# Reading the interface of a minibinder against a DUF4065 protein

The starting design is a 75-residue minibinder that lays two helices and an acidic N-terminal loop against its target, a bacterial DUF4065 domain-containing protein. All structures and binding changes here are computed predictions, not laboratory measurements.

Target: MTEREDIVAAVVTAAGGSLIGRVRLQKTLYLLDKLGFESAFQYEYHHYGPYSRDLDLAVADAKAFDKIDEEFGFRSSDGARFSIFKSKNGDVPADAFGTLGDARTSQFVAKFAGTNVTILELAATVDWLWRVEAISNWRAEITKRKGAKVQNGRLDKAVALLNELGLAPPASA

Starting binder: DEEDEDDYSDPAYEELEEIMEIIYKAIKEIAKALNAKDPAGKPIIKRLLDEAVEIKWAIQELRERKRAEAEAAAV

Co-folded model of the target and the binder:
């Protein structure tokens, strides 16, 4: 039986042992699930798009049981804190890599680690709007919800990411 | 491209996050005391973490509601 804290450890391991950002972790798991990872985490819509309280709890579990550490960095302009998740000693069970397995999970996680997290947020939000909320004109809706974030080609980059992953959204009405 | 604003803590919640780290450290010390080999201990620790995280989300929702009320009153 795969424990949810082992899933967190697997994703951090797949990121090369270090994963920057709590929102990045959230969007990574959201997209992995659409790719067939099947984490069983439940998502809801929040200010930052799809977000899982179950995953938030799984991170707390992983820290408590020494599967990961959470370190903090600080933005130089204003001191704003961000999370840095680090793997710890210990084996990650093979089944913690879901139905995708170690190699495919690592490939996707590495791609997401190299992607700007706003693009990941927008990609997850596009998928959520048409798939979960069943909104046919999802382009108008994400523009309304995300404002400036969709500008400077970022929405197009998010859709391009989804296309590359085989998660192309339907044409927007 | 830099690290995204979405991954930086909101100053309005920074104190809550610091409090949560204190709580998580306390729960971790309890987990150590229960011995990792005790199968009855792990579910107890998971229940403590569940309650802590649930309280964190409840406080965040309350603060979001109060922020929205304050912004509406300022308009």
């Amino acid at each position: 039986m795969t424990e949810r804290e082992d899933i967190v450890a697997a994703v951090v391991t797949a990121a090369g042992g270090s994963l920057i950002g709590r929102v990045r972790l959230q969007k990574t798991l959201y997209l992995l699930d659409k790719l067939g990872f099947e984490s069983a985490f439940q998502y809801e819509y929040h200010h930052y798009g799809p977000y899982s309280r179950d995953l938030d709890l799984a991170v707390a579990d992983a820290k408590a049981f020494d599967k990961i550490d959470e370190e903090f960095g600080f933005r130089s302009s204003d001191g704003a804190r961000f999370s840095i998740f680090k793997s710890k000693n210990g084996d990650v069970p093979a089944d913690a890599f879901g139905t995708l397995g170690d190699a495919r999970t690592s490939q996707f996680v590495a791609k997401f680690a190299g992607t700007n997290v706003t693009i990941l947020e927008l990609a997850a939000t596009v998928d959520w709007l048409w798939r979960v909320e069943a909104i046919s004109n999802w382009r108008a809706e994400i523009t309304k919800r995300k404002g400036a974030k969709v500008q400077n080609g970022r929405l197009d980059k998010a859709v391009a990411l989804l296309n590359e992953l085989g998660l192309a959204p339907p044409a927007s009405a | 491209d830099e690290e995204d604003e979405d991954d930086y803590s909101d100053p309005a919640y920074e104190e809550l996050e610091e409090i949560m780290e204190i709580i998580y450290k306390a729960i971790k010390e309890i987990a150590k005391a229960l011995n990792a080999k005790d199968p009855a201990g792990k579910p107890i620790i998971k229940r403590l973490l569940d309650e802590a995280v649930e309280i964190k989300w409840a406080i965040q929702e309350l603060r979001e509601r109060k922020r929205a009320e304050a912004e509406a009153a300022a308009v």

The binder's loop runs past target V23, F82 and V117. Helix 1 faces target R81, F72 and K63, while helix 2 follows the target from F65 to R53. Each trial edits the baseline, meaning the best binder so far.

## Trial 1: E5A and K46F

Problem: Binder E5, in the loop, grazes target R75. K46, on helix 2, forms salt bridges with target E3 and E5 and rests against target D61 and F65. What is the expected binding outcome of E5A with K46F?

Solution: Probably greatly diminished binding, so the baseline stays. The variant cannot be placed reliably on the target. Losing lysine's charge beside an acidic patch is a plausible cause, though neither edit is tested alone.

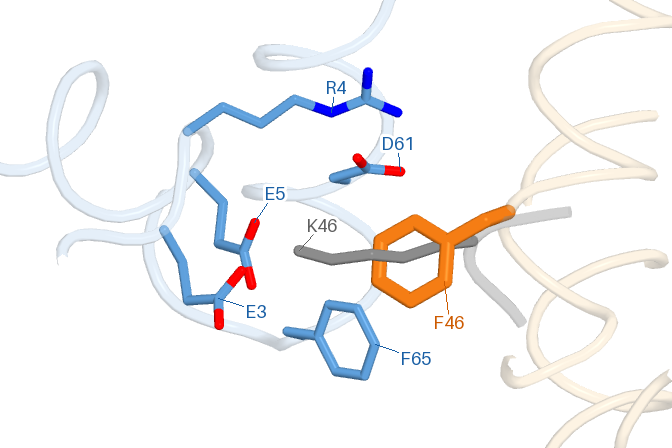
The K46F site near target E3, E5 and F65; close-ups show old side chains gray, new ones orange and target residues blue. The close-ups each come from a single predicted structure, whose polar contacts are dashed; the text goes by what most predictions agree on, which may be fewer bonds.

## Trial 2: D7G and Y8Q

Problem: In the loop, D7 hydrogen-bonds to the backbone of target R22, V23 and R24, and Y8 lies against target R75, A80 and F82. Do D7G and Y8Q enhance predicted binding?

Solution: No, it is essentially unaltered, and the baseline stays. Both new residues only skim the target, and binder D6 loses its salt bridge to target K149. These loop contacts appear dispensable here.

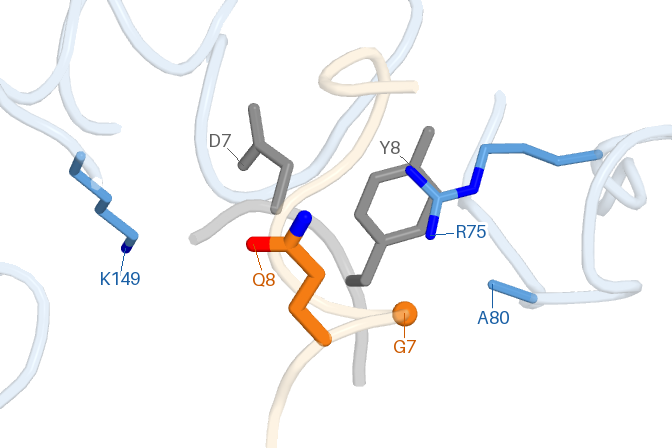
D7G and Y8Q near target R75, A80 and K149, with the old binder overlaid on the new pose.

## Trial 3: D1S, E3D, D7G and K56F

Problem: In the binder's loop, D1 brushes target N116, E3 has no stable partner, and D7 holds the backbone around target V23. K56, on helix 2, pairs with target D56 near target R22. Are D1S, E3D, D7G and K56F likely to strengthen binding?

Solution: No, they are predicted to weaken it severely and are dropped. No dependable bound arrangement emerges. Since D7G is tolerated in trial 2, suspicion falls on losing the K56 salt bridge, without proof.

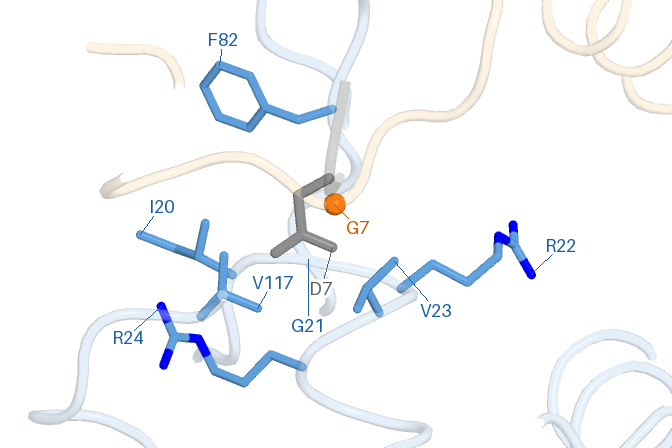
The D7G site beside target G21, R22, V23 and R24.

## Trial 4: I45E and K46E

Problem: On helix 2, I45 and K46 both touch target F65, and K46 pairs with target E3 and E5. If I45E and K46E were the only differences from the baseline, would binding remain the same?

Solution: No, predicted binding would fall sharply, and the baseline stays. The binder's placement becomes uncertain. The glutamates probably repel the acidic patch and make poor neighbours for an aromatic ring.

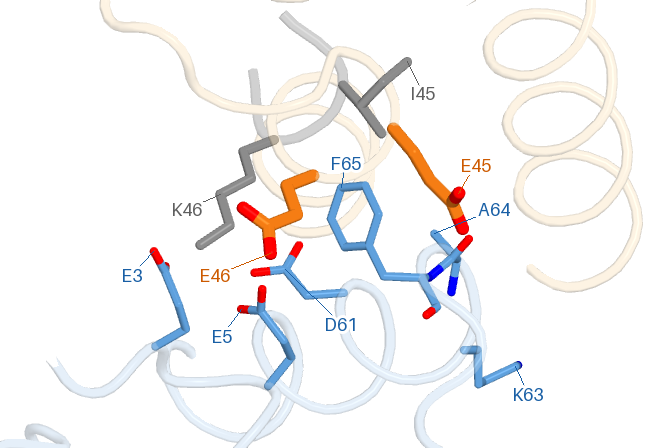
K46E and I45E, overlaid on the earlier pose, near target E3, E5, D61 and F65.

## Trial 5: L49N and W57Y

Problem: On helix 2, L49 rests on target A60 and D61. W57 contacts target H46, Y51 and R53 and hydrogen-bonds to target D56. What is the predicted binding consequence of L49N with W57Y?

Solution: Improvement. This becomes the baseline. N49 hydrogen-bonds to target D61 and the backbone of target A60, Y57 retains target R53 and D56, and binder K28 gains a salt bridge to target D69. An amide may satisfy polar groups that leucine only covers, although either edit could be responsible.

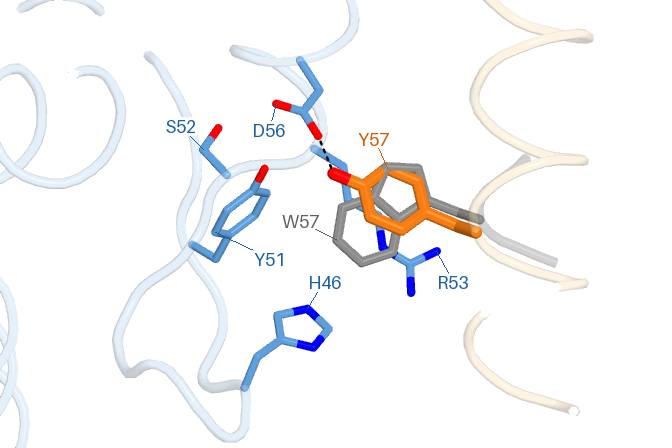
W57Y among target H46, Y51, R53 and D56.

## Trial 6: D6P and E18D

Problem: Loop residue D6 touches target Y48 and pairs with target K149. E18, on helix 1, only just reaches target R81. Do D6P and E18D improve predicted binding?

Solution: No, they are roughly neutral and are not kept. P6 settles against target I20 and F82, and D18 forms a salt bridge with target R81. Gains and losses may cancel.

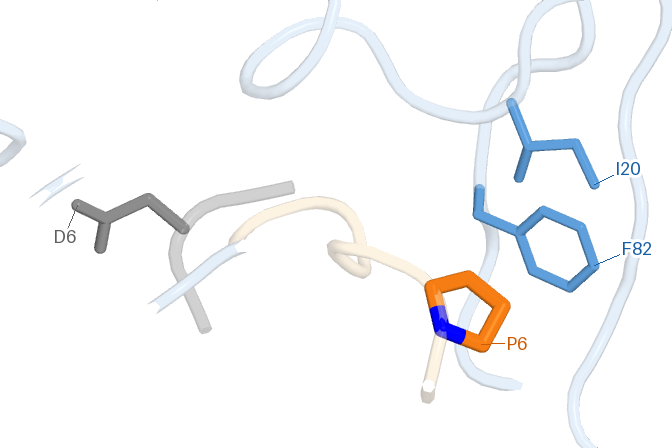
D6P near target I20 and F82, with the old binder overlaid on the new pose.

## Trial 7: I27D and N35Q

Problem: I27, on helix 1, lightly touches target A64, while N35, in the loop between the helices, has no lasting target contact. What is the expected binding outcome of I27D with N35Q?

Solution: Probably diminished binding, so the baseline stays. Q35 reaches target F65, and D27 finds no regular partner. The contacts explain little; replacing a hydrophobic residue with aspartate may unsettle the binder's own helices.

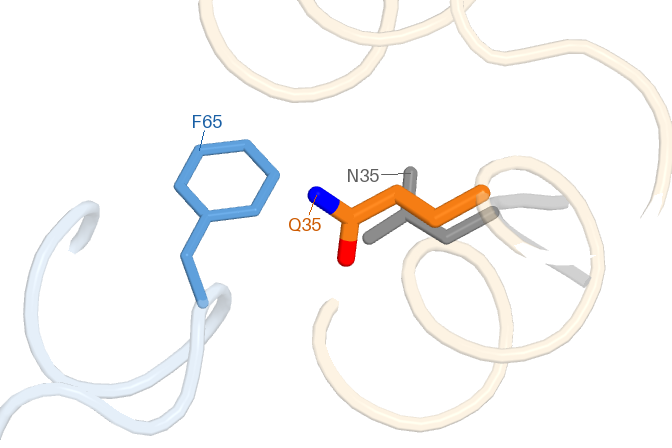
N35Q beside target F65.

## Trial 8: D7Y and E17W

Problem: Loop residue D7 holds the backbone of target R22 through R24, and E17, on helix 1, pairs with target R81. Is predicted binding enhanced by D7Y and E17W?

Solution: No, it is essentially unaltered, and neither is kept. Y7 lies against target Y48 and W17 against target R22. Binder D6 loses its bridge to target K149, but binder E14 takes over the pairing with target R81, perhaps compensating.

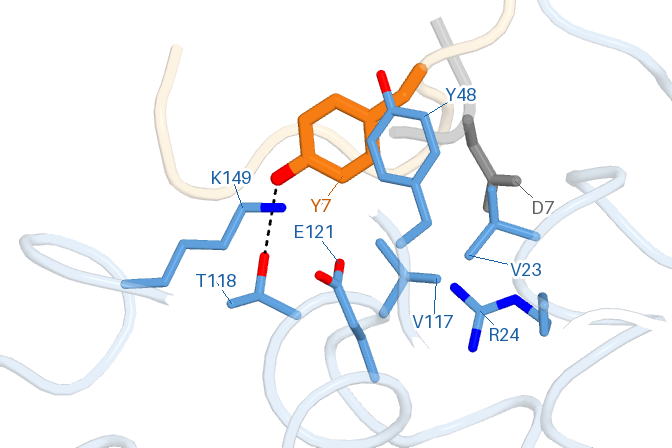
D7Y near target V23, R24, Y48 and K149.

## Trial 9: E5N, D50A, E54R and Y57F

Problem: Binder E5, in the loop, skims target N116. On helix 2, D50 touches target L57, E54 has no stable partner, and Y57 contacts target R53 and hydrogen-bonds to target D56. Are E5N, D50A, E54R and Y57F likely to strengthen binding?

Solution: Yes, stronger binding is predicted, and all four enter the baseline. N5 meets target V117, A50 stays on target L57, R54 remains unengaged, and F57 lies against target Y51, R53 and D56. Position 57 evidently can do without its hydrogen bond. Alanine may also suit a leucine neighbour better than aspartate does, but the edits cannot be credited separately.

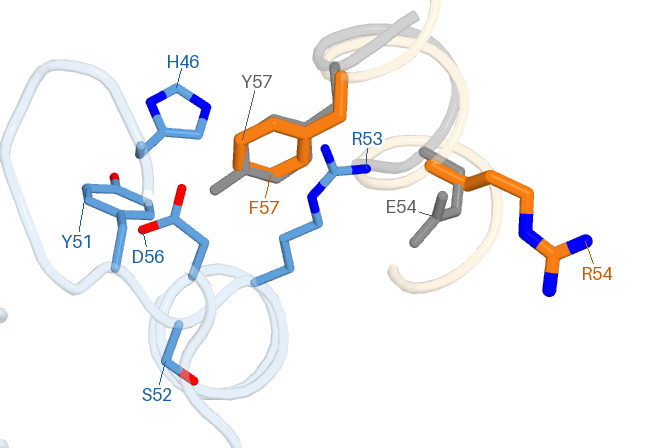
Y57F and E54R with target Y51, R53 and D56.

## Trial 10: E2N and N49F

Problem: Loop residue E2 makes glancing contact with target R24, R75, N116 and V117. N49, on helix 2, hydrogen-bonds to target A60 and D61. If only E2N and N49F were introduced, would binding remain the same?

Solution: No, predicted binding would drop steeply, and the baseline stays. No trustworthy complex emerges. Leucine and asparagine both fit at position 49, so phenylalanine may be too bulky, besides erasing the hydrogen bonds. An effect of E2N cannot be excluded.

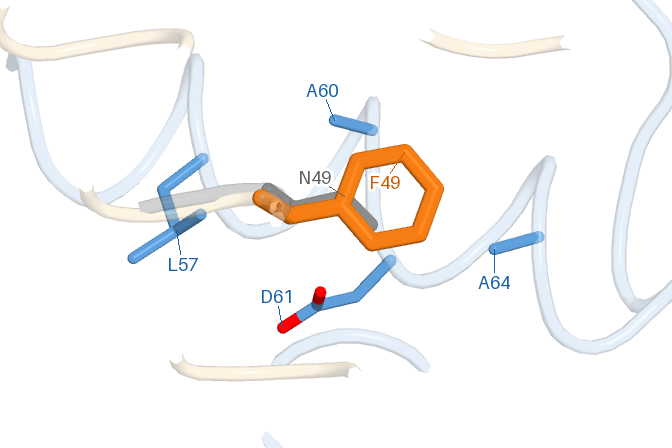
The N49F site beside target L57, A60, D61 and A64.

## Trial 11: E17F and Y24F

Problem: On helix 1, E17 pairs with target R81 and Y24 rests on target A60. Which verdict describes the predicted binding consequence of E17F with Y24F?

Solution: Improvement. Both join the baseline. F17 sits against target F72 and R81, and F24 stays on target A60. Binder E14 now pairs with target R81, while binder E3 trades a backbone hydrogen bond with target R75 for a salt bridge to target R154. The pair may benefit from adding aromatic packing while the arginine keeps an acidic partner.

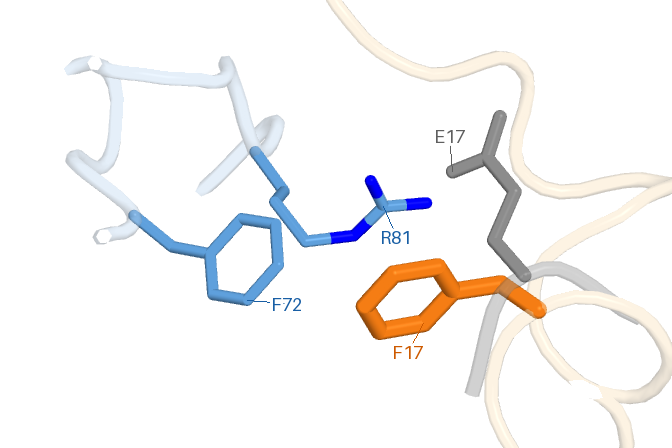
E17F beside target F72 and R81.

## Trial 12: E14N, F17L, E21S and A50L

Problem: On helix 1, E14 pairs with target R81, F17 touches target F72 and R81, and E21 pairs with target K63. A50, on helix 2, meets target L57. Do E14N, F17L, E21S and A50L improve predicted binding?

Solution: No, they make it worse and are dropped. The binder shifts: N14, L17 and S21 all hydrogen-bond with target R81, and L50 stays on target L57. These bonds probably fail to repay the lost ring and salt bridges, including the loop's bridges to target R75 and R154.

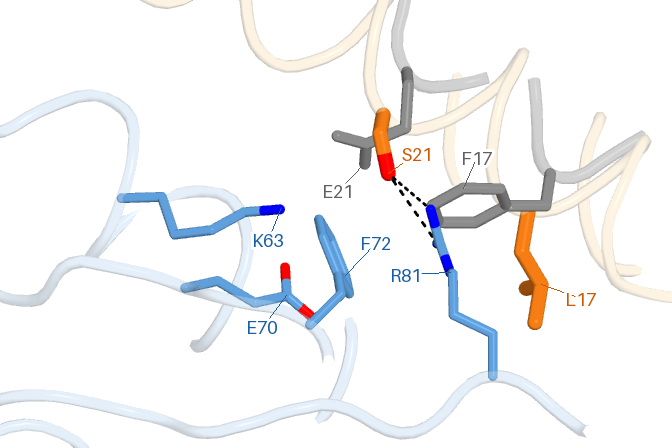
E21S and F17L near target K63, E70, F72 and R81.

## Trial 13: D4V and E21M

Problem: Loop residue D4 pairs with target R75. E21, on helix 1, pairs with target K63 but sits near the like-charged target E70. What is the expected binding outcome of D4V with E21M?

Solution: Probably diminished binding, so the baseline stays. V4 touches target F82 and makes a backbone hydrogen bond with target R75, while M21 meets target F72. The nonpolar contacts seem worth less than the salt bridges they replace, and binder E3 also loses target R154.

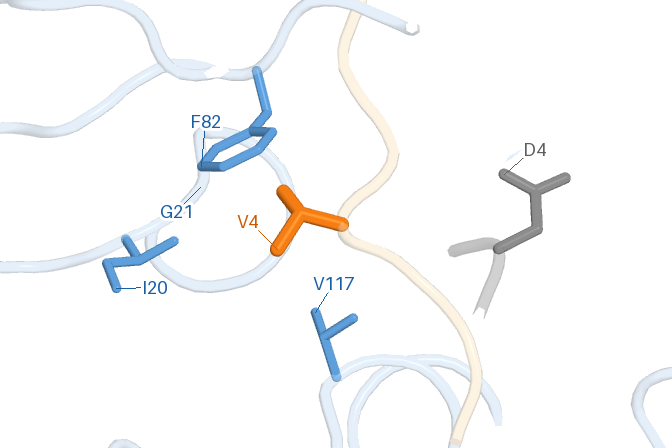
D4V near target I20 and F82, with the old binder overlaid on the new pose.

## Trial 14: E3N and Y8E

Problem: In the binder's loop, E3 pairs with target R154, and Y8 leans on target R75, A80 and F82. Is predicted binding enhanced by E3N and Y8E?

Solution: No, it is diminished, and neither is kept. N3 touches target R75, E8 disengages, and binder D4 loses its salt bridge. Replacing Y8 is tolerated in trial 2, so the cost may lie in the lost bridges or the new charge at position 8.

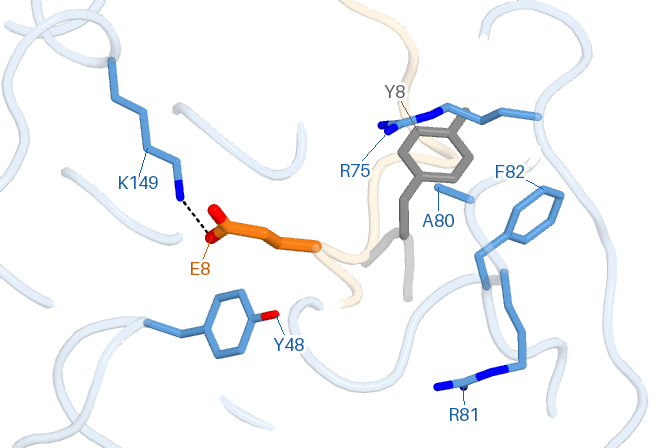
Y8E near target R75, A80 and F82.

## Trial 15: E3L, Y8M, F24Y and K46R

Problem: Binder loop residues E3 and Y8 engage target R154 and F82, respectively. F24, on helix 1, touches target A60, and K46, on helix 2, pairs with target E3 and E5. Are E3L, Y8M, F24Y and K46R likely to strengthen binding?

Solution: No, weaker binding is predicted, and the baseline stays. R46 preserves the salt bridges and Y24 keeps target A60, but the binder shifts. L3 loses target R154, M8 moves to target Y48 and Y51, and binder D7 releases target R22 and V23. The rearranged loop is a plausible cause.

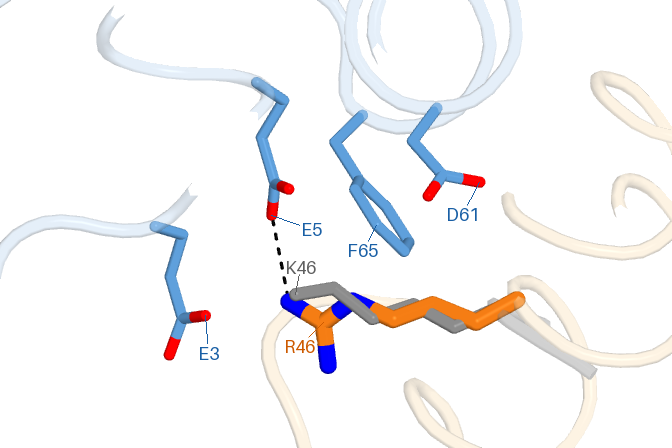
K46R beside target E3, E5, D61 and F65.

## Trial 16: E2S, E3N, D7L and Y8E

Problem: In the binder's loop, E2 is unengaged, E3 pairs with target R154, D7 holds the backbone of target R22 and V23, and Y8 lies against target R75, A80 and F82. With only E2S, E3N, D7L and Y8E changed, would binding remain the same?

Solution: No, predicted binding would decrease, so they are dropped. S2 and N3 lack stable partners, L7 only skims the surface, and E8 hydrogen-bonds to target R22 and S83. A less acidic loop may suit this arginine-rich region poorly.

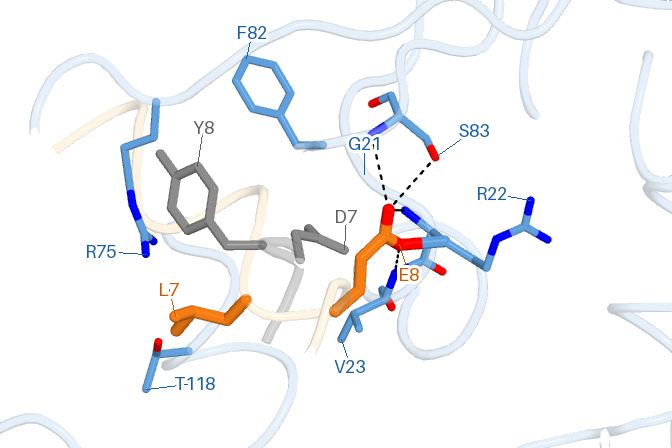
D7L and Y8E near target R22, V23, R75 and S83.

## Trial 17: D1S and D4V

Problem: In the loop, D1 brushes target N116 and D4 pairs with target R75. What is the predicted binding consequence of D1S with D4V?

Solution: Decline. The baseline stays. V4 nestles against target I20 and F82, with a backbone hydrogen bond to target R75, and binder E3 loses target R154. The echo of trial 13 suggests that valine draws the loop away from its charged partners.

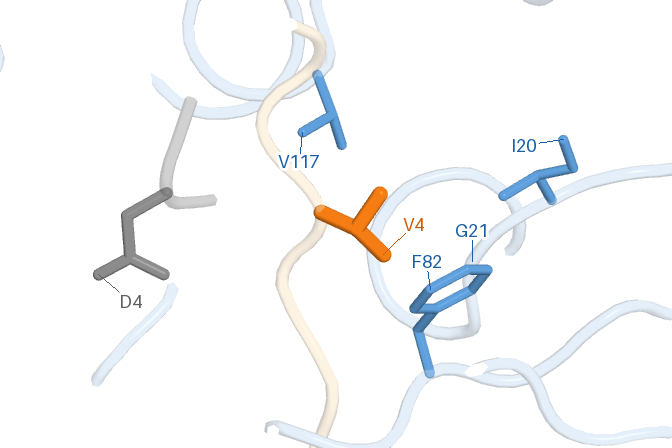
D4V near target I20, G21 and F82, with the old binder overlaid on the new pose.

## Trial 18: E14D and A31F

Problem: On helix 1, E14 pairs with target R81 and A31 grazes target A64. Do E14D and A31F improve predicted binding?

Solution: No, they make it worse and are not kept. D14 still pairs with target R81, and F31 reaches target F65. However, binder E3, K28 and K42 lose salt bridges to target R154, D69 and E5, respectively. The larger ring or shorter acid may nudge the binder out of alignment.

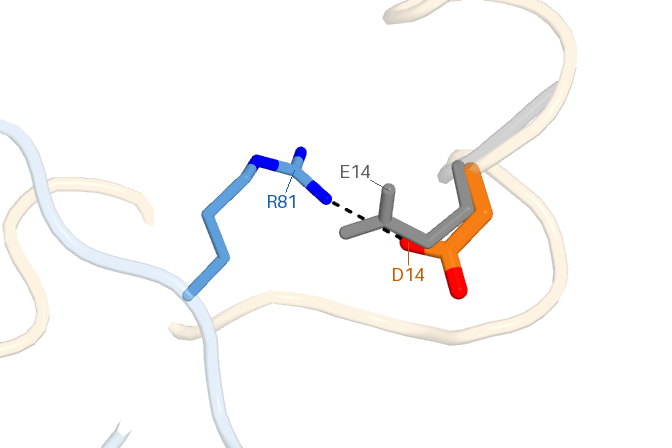
E14D beside target R81.

## What this target wants from a binder

The best design comes from trial 11 and carries E5N, E17F, Y24F, L49N, D50A, E54R and W57F. Its interface is modelled with confidence, and its predicted binding is far better than the starting design's.

Final binder: DEEDNDDYSDPAYEELFEIMEIIFKAIKEIAKALNAKDPAGKPIIKRLNAEAVRIKFAIQELRERKRAEAEAAAV

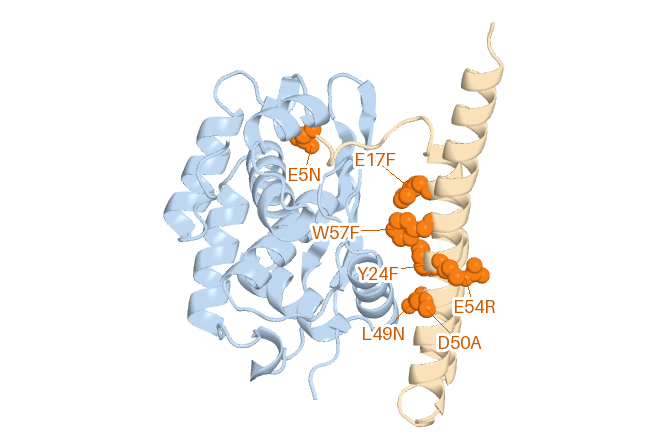
The final complex, with the target pale blue, the binder pale orange and side chains that differ from the start as orange spheres.

Because every trial combines edits, preferences at single positions are inferences. On helix 2, the predictions favor positive charges at 42 and 46 facing target E3 and E5, a hydrophobic residue at 45 against target F65, and lysine at 56 opposite target D56. They also favor a compact hydrogen-bonding side chain at 49, alanine at 50 and an aromatic ring at 57.

On helix 1, they favor phenylalanines at 17 and 24, glutamates at 14 and 21 for target R81 and K63, and lysine at 28 for target D66 and D69. The loop tolerates some change at 6 through 8, but in the best design acids at 3 and 4 are favored for target R154 and R75.

The predictions argue most strongly against removing the positive charge at 46 or 56 and against a bulky ring at 49. They also discourage acids at 27 and 45, and nonpolar contacts gained at the cost of salt bridges that no other residue takes over.